The target is a MarR family transcriptional regulator from Sphingomonadales.

Target sequence: MTDSLGFLIGDLARLMRRRFDERAREIGVTRPQWRALLNLSRQEGLKQTELAERMEVEPITLCRMVDRLEASGLVERRPDPADRRARRLFLTEDARPIIARLRAVADDLADELARHLSPGEQTQLTALTRKLHESLSAAAEARRGEEKGDVVNG

Starting minibinder sequence: GEPSLKEIERERRREFRKTWRKLRKKLRALQKAHKADPGDEEIAKAIRNTKEAMRKLLYSYRNPMGGLLMFVLMWPVPLS

Here is the predicted structure of the unmutated complex.
């Protein structure tokens, strides 16, 4: 039986995450750790609430994850100058070599994936994916516009 | 009307160059501001974030499969 495109897209993403997670564990980095570290490497200074939203985890779960990262010396909390009740999250210098190793793991895995596709195939895959993404993003923006103009509270 | 692979690649390169120039200009402005006010942590943060955006852009342009992988890894999934 031929797998559906939807299954293949979802399962490919799952397999990619599993392969990365397996290799990250070999260097002593757990899945919660590399998810938080990679998010912060993209943008330092996120509030805990913003990081929790990006990771789609409950705030208390994220708080515990950040506690462990702070105890390990990889993340630090700093006061938000604009909101005294908020803390913003920053990578420490000790996180740098770990981030570099995680990026090396990702590079190795990306090289494995690239061996199965020609440069032309990679270009076409990107273009097709962008075409679909733009279509869905335009529809979502139109729906938000309708909700804004037809807001019902209560 | 389907664009050729050659046209797709030209447009991809054009978009990369446009975005790269914007980020480089932003970085230069931030570095100048930092030199004038070295203790401003918001400027230092903006520099780091801009450098990371440039690194991400170049990486994804050179390695589409690497860009895909990083997108997948950043996608929100349950911690289980």
């Amino acid at each position: 039986m031929t797998d559906s495109l939807g299954f293949l897209i979802g399962d490919l993403a799952r397999l990619m995450r599993r392969r990365f997670d397996e290799r990250a564990r070999e260097i002593g980095v757990t899945r919660p750790q590399w998810r938080a570290l990679l998010n912060l490497s993209r943008q330092e200074g996120l509030k805990q609430t913003e990081l929790a939203e990006r990771m789609e985890v409950e705030p208390i779960t994220l708080c515990r994850m950040v506690d462990r990262l702070e105890a390990s010396g990889l993340v630090e909390r700093r006061p938000d100058p604009a909101d005294r009740r908020a803390r913003r999250l920053f990578l420490t210098e000790d996180a740098r070599p770990i981030i570099a190793r995680l990026r090396a793991v990702a590079d190795d895995l990306a090289d494995e994936l690239a061996r199965h596709l020609s440069p032309g195939e990679q270009t076409q895959l990107t273009a097709l994916t962008r075409k679909l993404h733009e279509s869905l993003s335009a529809a979502a923006e139109a729906r938000r516009g309708e909700e804004k103009g037809d807001v019902v509270n209560g | 009307g389907e664009p050729s692979l050659k046209e797709i690649e030209r447009e991809r390169r054009r978009e990369f160059r446009k975005t790269w120039r914007k980020l480089r200009k932003k970085l230069r402005a931030l570095q100048k501001a930092h030199k004038a006010d070295p203790g401003d942590e918001e400027i230092a943060k903006a520099i780091r974030n801009t450098k990371e955006a440039m690194r991400k852009l170049l990486y994804s342009y050179r390695n589409p499969m690497g860009g895909l992988l990083m997108f997948v890894l950043m996608w929100p999934v349950p911690l289980s």

All structures and effects on binding reported here are computed predictions, not measurements.

## Variant 1: K56E and V77L

Applied to the starting design, the first reference, K56E and V77L together are predicted to favor binding. In binder helix 2, K56 lies against the like-charged target R42, whereas E56 keeps the packing and forms a salt bridge. In the binder's C-terminal loop, L77 packs against target R17 as valine does, but the backbone hydrogen bond to target R35 is lost. Turning repulsion into attraction is a plausible source of the gain, although neither replacement is tested alone. Both are carried forward as the new reference.

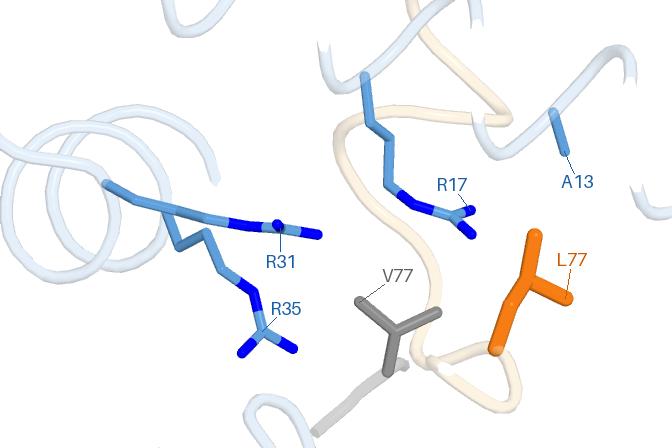
Binder V77L near target A13, R17, R31 and R35, with the old side chain in gray, the new one in orange and target residues in blue. Dashes in these pictures mark polar contacts in a single prediction; the text follows the consensus of the predictions, so the two can differ.

## Variant 2: N49L and V72Y

The binder bearing N49L and V72Y falls far below the reference in predicted binding. In the reference, N49 of helix 2 rests on target Q43 and hydrogen-bonds to the backbone of target E44, while V72 of helix 3 fits against target A13, M16 and R17. The variant cannot be placed reliably on the target, so its contacts are unknown. Leucine cannot make a side-chain hydrogen bond and tyrosine may be too large for the valine site, so either could be responsible.

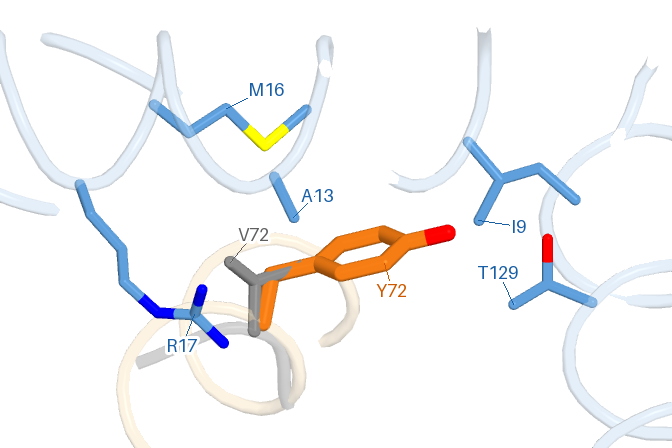
Binder V72Y with target I9, A13, M16, R17 and T129.

## Variant 3: R48K

In essence, R48K leaves predicted binding as it was. Arginine and lysine at this helix 2 position both form a salt bridge with target E44, which suggests that either positive group serves. The reference retains R48.

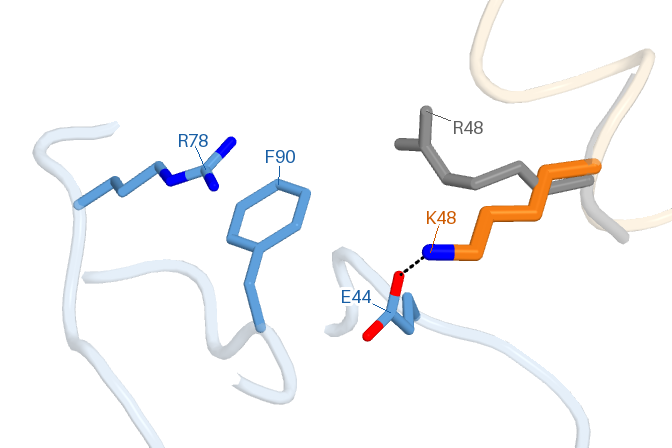
Binder R48K with target E44, R78 and F90.

## Variant 4: P78E and L79W

The P78E and L79W variant is expected to be about as able to bind the target as the reference. In the binder's C-terminal loop, P78 only grazes target R17 and L79 has no consistent partner. After replacement, E78 forms a salt bridge with target R31 and W79 lies against target G10. These added contacts bring no evident advantage, perhaps because ordering a chain end has a cost, and neither replacement is kept.

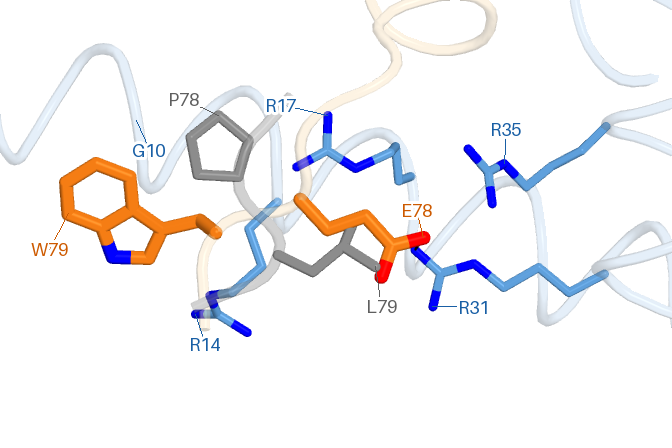
Binder P78E and L79W with target G10, R14, R17, R31 and R35.

## Variant 5: E9G and N49M

In the predictions, E9G with N49M appears to compromise binding severely. Binder E9 in helix 1 packs against target T123 and hydrogen-bonds to it, whereas glycine hardly reaches it. Binder M49 loses the asparagine's hydrogen bond to the target E44 backbone and keeps only marginal contact with target Q43. Binder E56 also stops packing against target R42. Glycine may additionally destabilize helix 1, but the two replacements cannot be separated here, and both are discarded.

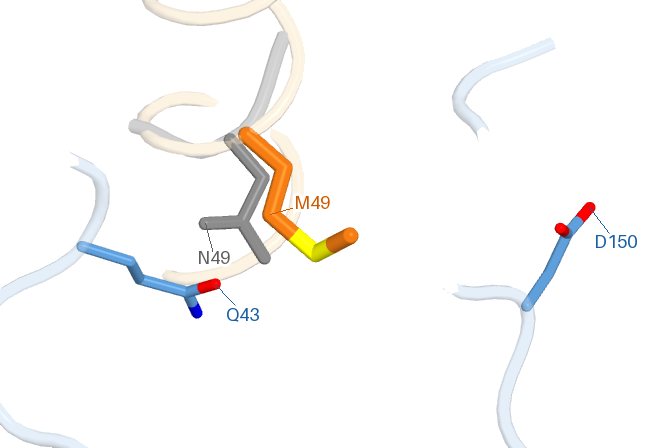
Binder N49M with target Q43 and D150, with the old binder superposed on the new pose.

## Variant 6: P76N

Applied to the reference, P76N is predicted to be binding-neutral. This binder loop position exchanges packing against target E56 for packing against target R35, and a salt bridge appears elsewhere between binder E41 and target R78. The two sets of contacts seem to be of similar value, and P76 is retained.

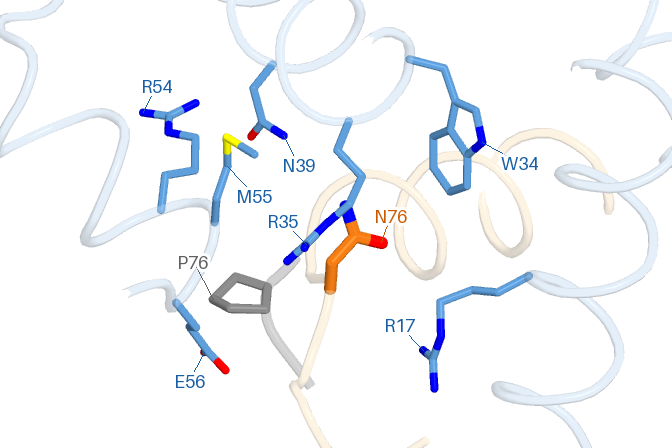
Binder P76N with target R17, W34, R35, N39, R54, M55 and E56.

## Variant 7: E56D and L73F

The binder bearing E56D and L73F is predicted to underperform the reference by a wide margin. In the reference, binder E56 pairs with target R42, and L73 of helix 3 sits among target R17, F20, W34 and L38. No dependable bound arrangement emerges for the variant. Aspartate keeps the charge but shortens its reach, and phenylalanine puts a rigid ring into a largely hydrophobic site that accommodates leucine. Either could disturb the fit, and neither is kept.

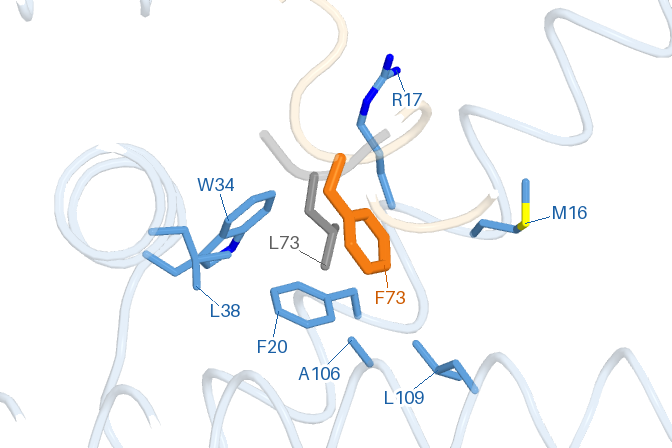
Binder L73F with target M16, R17, F20, W34, L38, A106 and L109.

## Variant 8: L73Y

The effect of L73Y is to reduce predicted binding sharply. The leucine's packing against target R17, F20, W34 and L38 gives way to a complex too uncertain for contacts to be assigned. This single replacement shows that a change at binder position 73 is enough to disrupt the modelled interface. The site probably cannot accommodate the shape of the ring, its polar hydroxyl or both, and L73 stays.

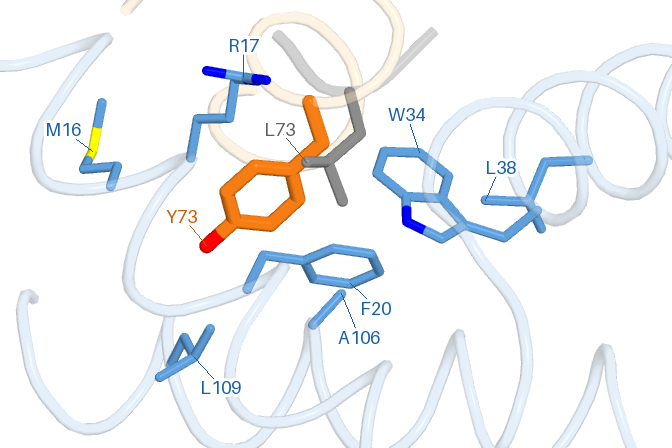
Binder L73Y with target M16, R17, F20, W34, L38, A106 and L109.

## Variant 9: E52S

As modelled, E52S appears to compromise binding. E52 in binder helix 2 lies across target S41 and R42 and forms a salt bridge with target R103. Serine substitutes a hydrogen bond to the backbone of target R42 for these contacts. Elsewhere, binder E9 no longer packs against target T123, and binder R55 is no longer close to the like-charged target R103. That relief apparently fails to make up for the glutamate's length and charge, so E52 is retained.

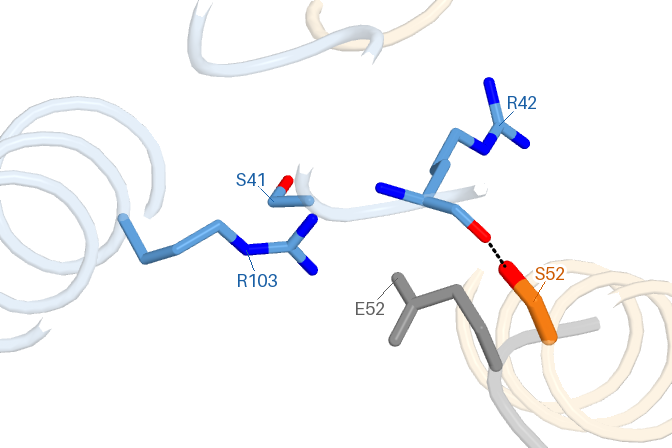
Binder E52S with target S41, R42 and R103.

## Variant 10: W75G

The W75G variant is expected to be better able to bind the target. W75, just beyond binder helix 3, makes no persistent target contact. With glycine there, the backbones of binder M74, G75 and P76 all hydrogen-bond to target R42, and binder P78 packs against the same arginine, while binder P76 leaves target E56. Glycine permits backbone angles that are unfavorable for other residues, which probably lets the loop wrap around the arginine. This variant becomes the reference.

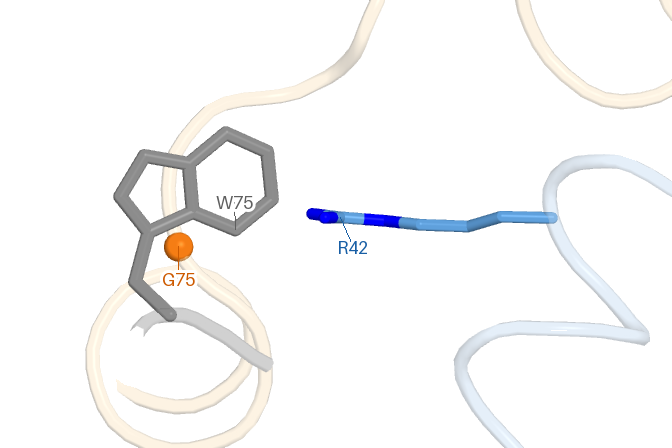
Binder W75G with target R42.

## Variant 11: E2K

Applied to the new reference, E2K is computed to be binding-neutral. Neither side chain makes lasting contact with the target from this position near the binder's N-terminus, consistent with its tolerance of a charge reversal. Binder K45 gains packing against target E44 without evident benefit, and the replacement is not kept.

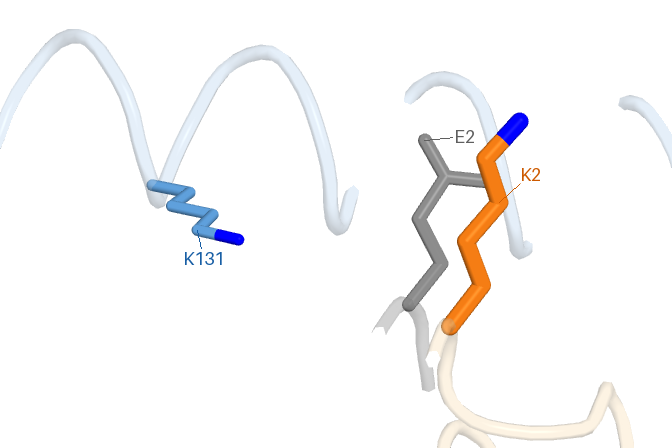
Binder E2K with target K131.

## Variant 12: N49K and P78Y

The binder bearing N49K and P78Y underperforms the reference in predicted binding. Binder K49 still rests on target Q43, but it loses the hydrogen bond to the target E44 backbone and brings a positive charge near target R54. In the binder loop, P78 packs against target R42 and R54, whereas tyrosine only brushes the latter. Both positions lose contacts, so the decline cannot be assigned to one, and the reference is unchanged.

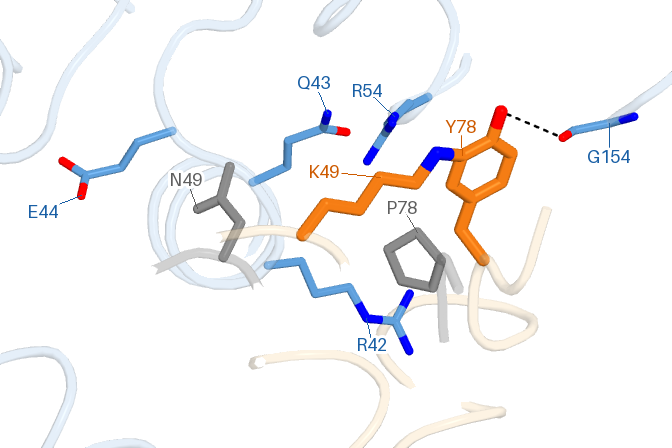
Binder N49K and P78Y with target R42, Q43, E44, R54 and G154.

## Variant 13: G66I

What G66I does is lower predicted binding greatly. G66 in binder helix 3 makes only slight contact with target A110, and isoleucine packs directly against that residue. The added contact does not itself explain the loss. One possibility is that glycine lets the two helices approach closely and a bulky, branched side chain interferes with their fit. G66 is retained.

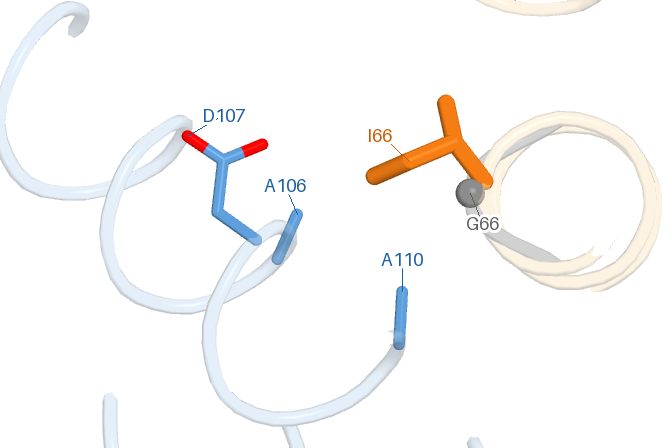
Binder G66I with target A106, D107 and A110.

## Variant 14: E56T

The E56T variant is predicted to be less able to bind the target. The short, uncharged threonine loses the glutamate's salt bridge with target R42 and finds no stable partner. The backbone hydrogen bond from binder P76 to that arginine also disappears, suggesting that the glutamate helps position it for the loop. This single replacement supports a contribution from binder E56, which stays.

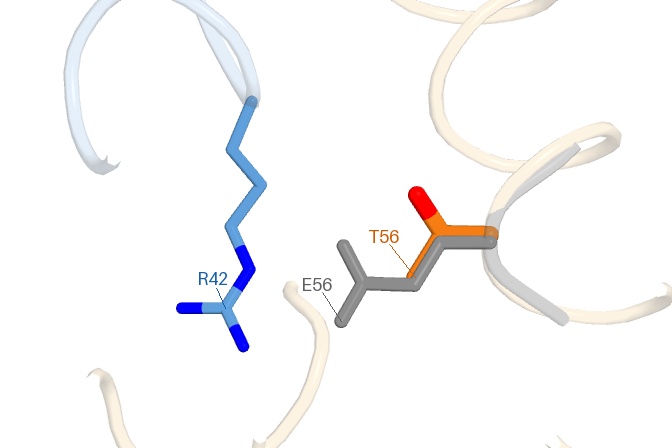
Binder E56T with target R42.

## Variant 15: I8Y and L73G

According to the predictions, I8Y with L73G appears to weaken binding drastically. In the reference, I8 of helix 1 contacts target T123, and L73 of helix 3 contacts target R17, F20 and W34. The variant has no trustworthy docked structure. Glycine would leave the leucine site empty and could loosen helix 3, in keeping with the sensitivity seen for L73Y, but a contribution from I8Y cannot be excluded. Neither is carried forward.

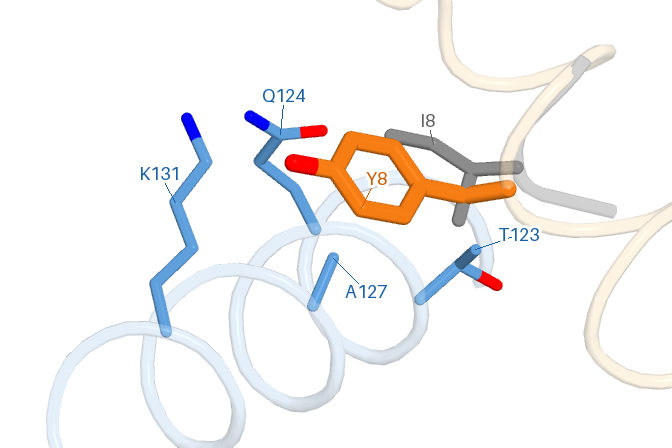
Binder I8Y with target T123, Q124, A127 and K131, with the variant superposed on the earlier design's pose.

## Variant 16: V72L and P78L

Applied to the reference, V72L and P78L are predicted to disfavor binding. Binder L72 preserves the valine's packing against target A13 and M16, but its contact with target R17 changes from packing to a backbone hydrogen bond. Binder L78 loses the proline's contact with target R42 and scarcely meets target R54. Extra bulk in helix 3 or a less constrained loop could account for the result, and both replacements are dropped.

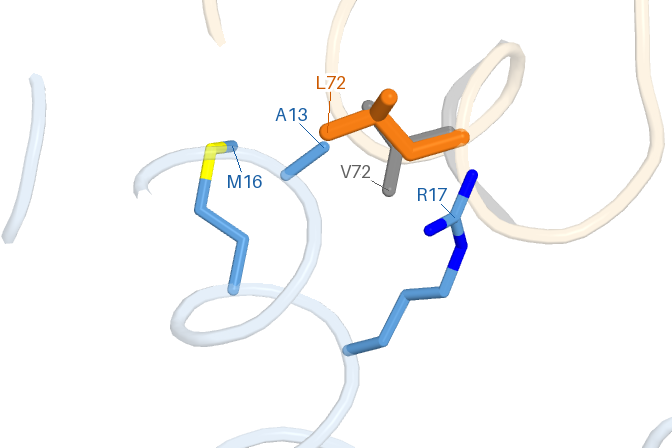
Binder V72L with target A13, M16 and R17.

## Variant 17: E9Q

The binder bearing E9Q performs like the reference in the predictions. Glutamine at this helix 1 position keeps only a glancing contact with target T123, without the glutamate's hydrogen bond, and binder R12 comes near the like-charged target R130. The hydrogen bond thus seems dispensable, and its loss alone is unlikely to explain variant 5. The reference retains E9.

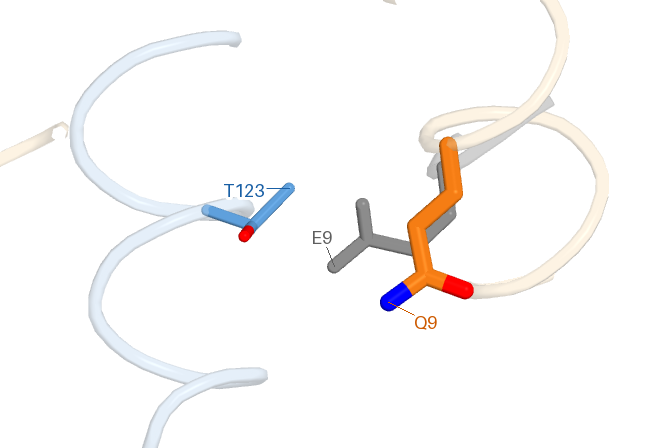
Binder E9Q with target T123.

## Variant 18: K45L

The net effect of K45L is to boost predicted binding. K45 in binder helix 2 packs against target F90 but holds its charge close to target R88, both of which are strand residues. Leucine keeps the contact with target F90, adds packing against target E44 and removes the repulsion. Lysine also reaches target E44 in variants 11 and 16 without an overall gain, so the benefit more likely comes from placing an uncharged, hydrophobic side chain here. This variant becomes the reference.

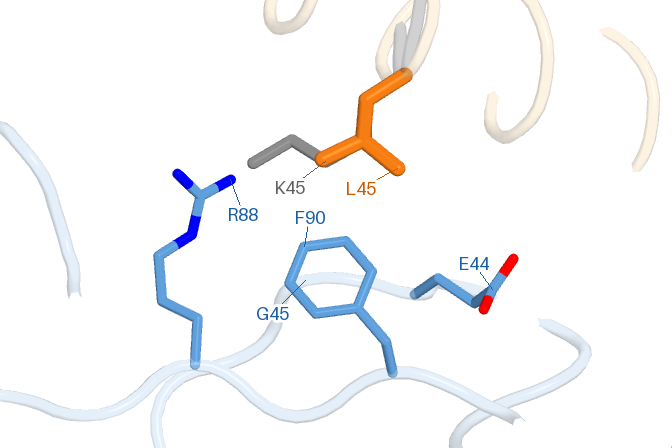
Binder K45L with target E44, G45, R88 and F90.

## Variant 19: P64H

The P64H variant is expected to bind the target about as well as the reference. P64, early in binder helix 3, lightly touches target Q122 and T126. Histidine packs against target Q122, T123 and T126 and hydrogen-bonds to the last, while binder Y59 and M65 gain packing against target D107 and A110, respectively. The contacts do not explain the absence of a gain, and P64 is retained.

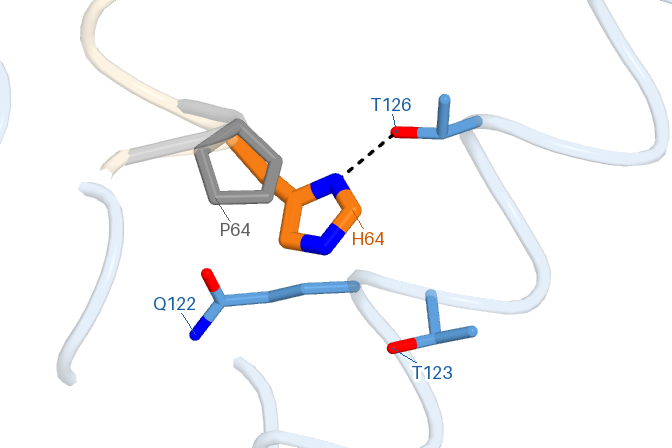
Binder P64H with target Q122, T123 and T126.

## Final design and target preferences

The best design overall is variant 18, which carries K45L, K56E, W75G and V77L. It ranks far above the starting design in predicted binding, and its interface is modelled with confidence.

Final sequence: GEPSLKEIERERRREFRKTWRKLRKKLRALQKAHKADPGDEEIALAIRNTKEAMRELLYSYRNPMGGLLMFVLMGPLPLS

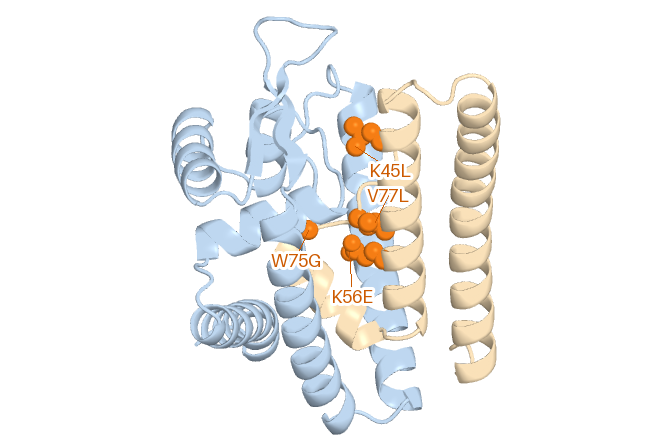
The final complex, with the target in pale blue, the binder in pale orange and the side chains that differ from the start as orange spheres.

The predictions favor a closely fitted hydrophobic face on binder helix 3. Binder M65 contacts target L113, A114, L117 and Q122, binder L68 and L69 meet target M16, and binder M74 lies against target L38 and R42, although none of these positions is varied. Leucine is preferred at binder position 73, against target R17, F20 and W34: tyrosine alone is strongly disfavored, as are the pairs containing phenylalanine or glycine. Binder position 66 is best left as glycine opposite target A110. Valine is the safer choice at position 72, though larger residues are tested there only in pairs.

Along binder helix 2, the predictions favor side chains matched to a surface rich in arginine. Glutamates at positions 52 and 56 pair with target R103 and R42, and leucine at position 45 covers target F90 without repelling target R88. Asparagine at position 49 bonds to the target E44 backbone, and every variant replacing it fares worse, though always with a second replacement present. In the binder's C-terminal loop, glycine at position 75 is favored, apparently because it lets the backbone engage target R42, with binder P78 packed alongside.

The predictions argue against positive charges beside the target's arginines, short neutral residues in place of the two glutamates, and added bulk at binder positions 66 and 73. Binder positions 2, 9, 48, 64 and 76 tolerate the single replacements tested, and extra contacts at the edges of the interface do not by themselves improve predicted binding.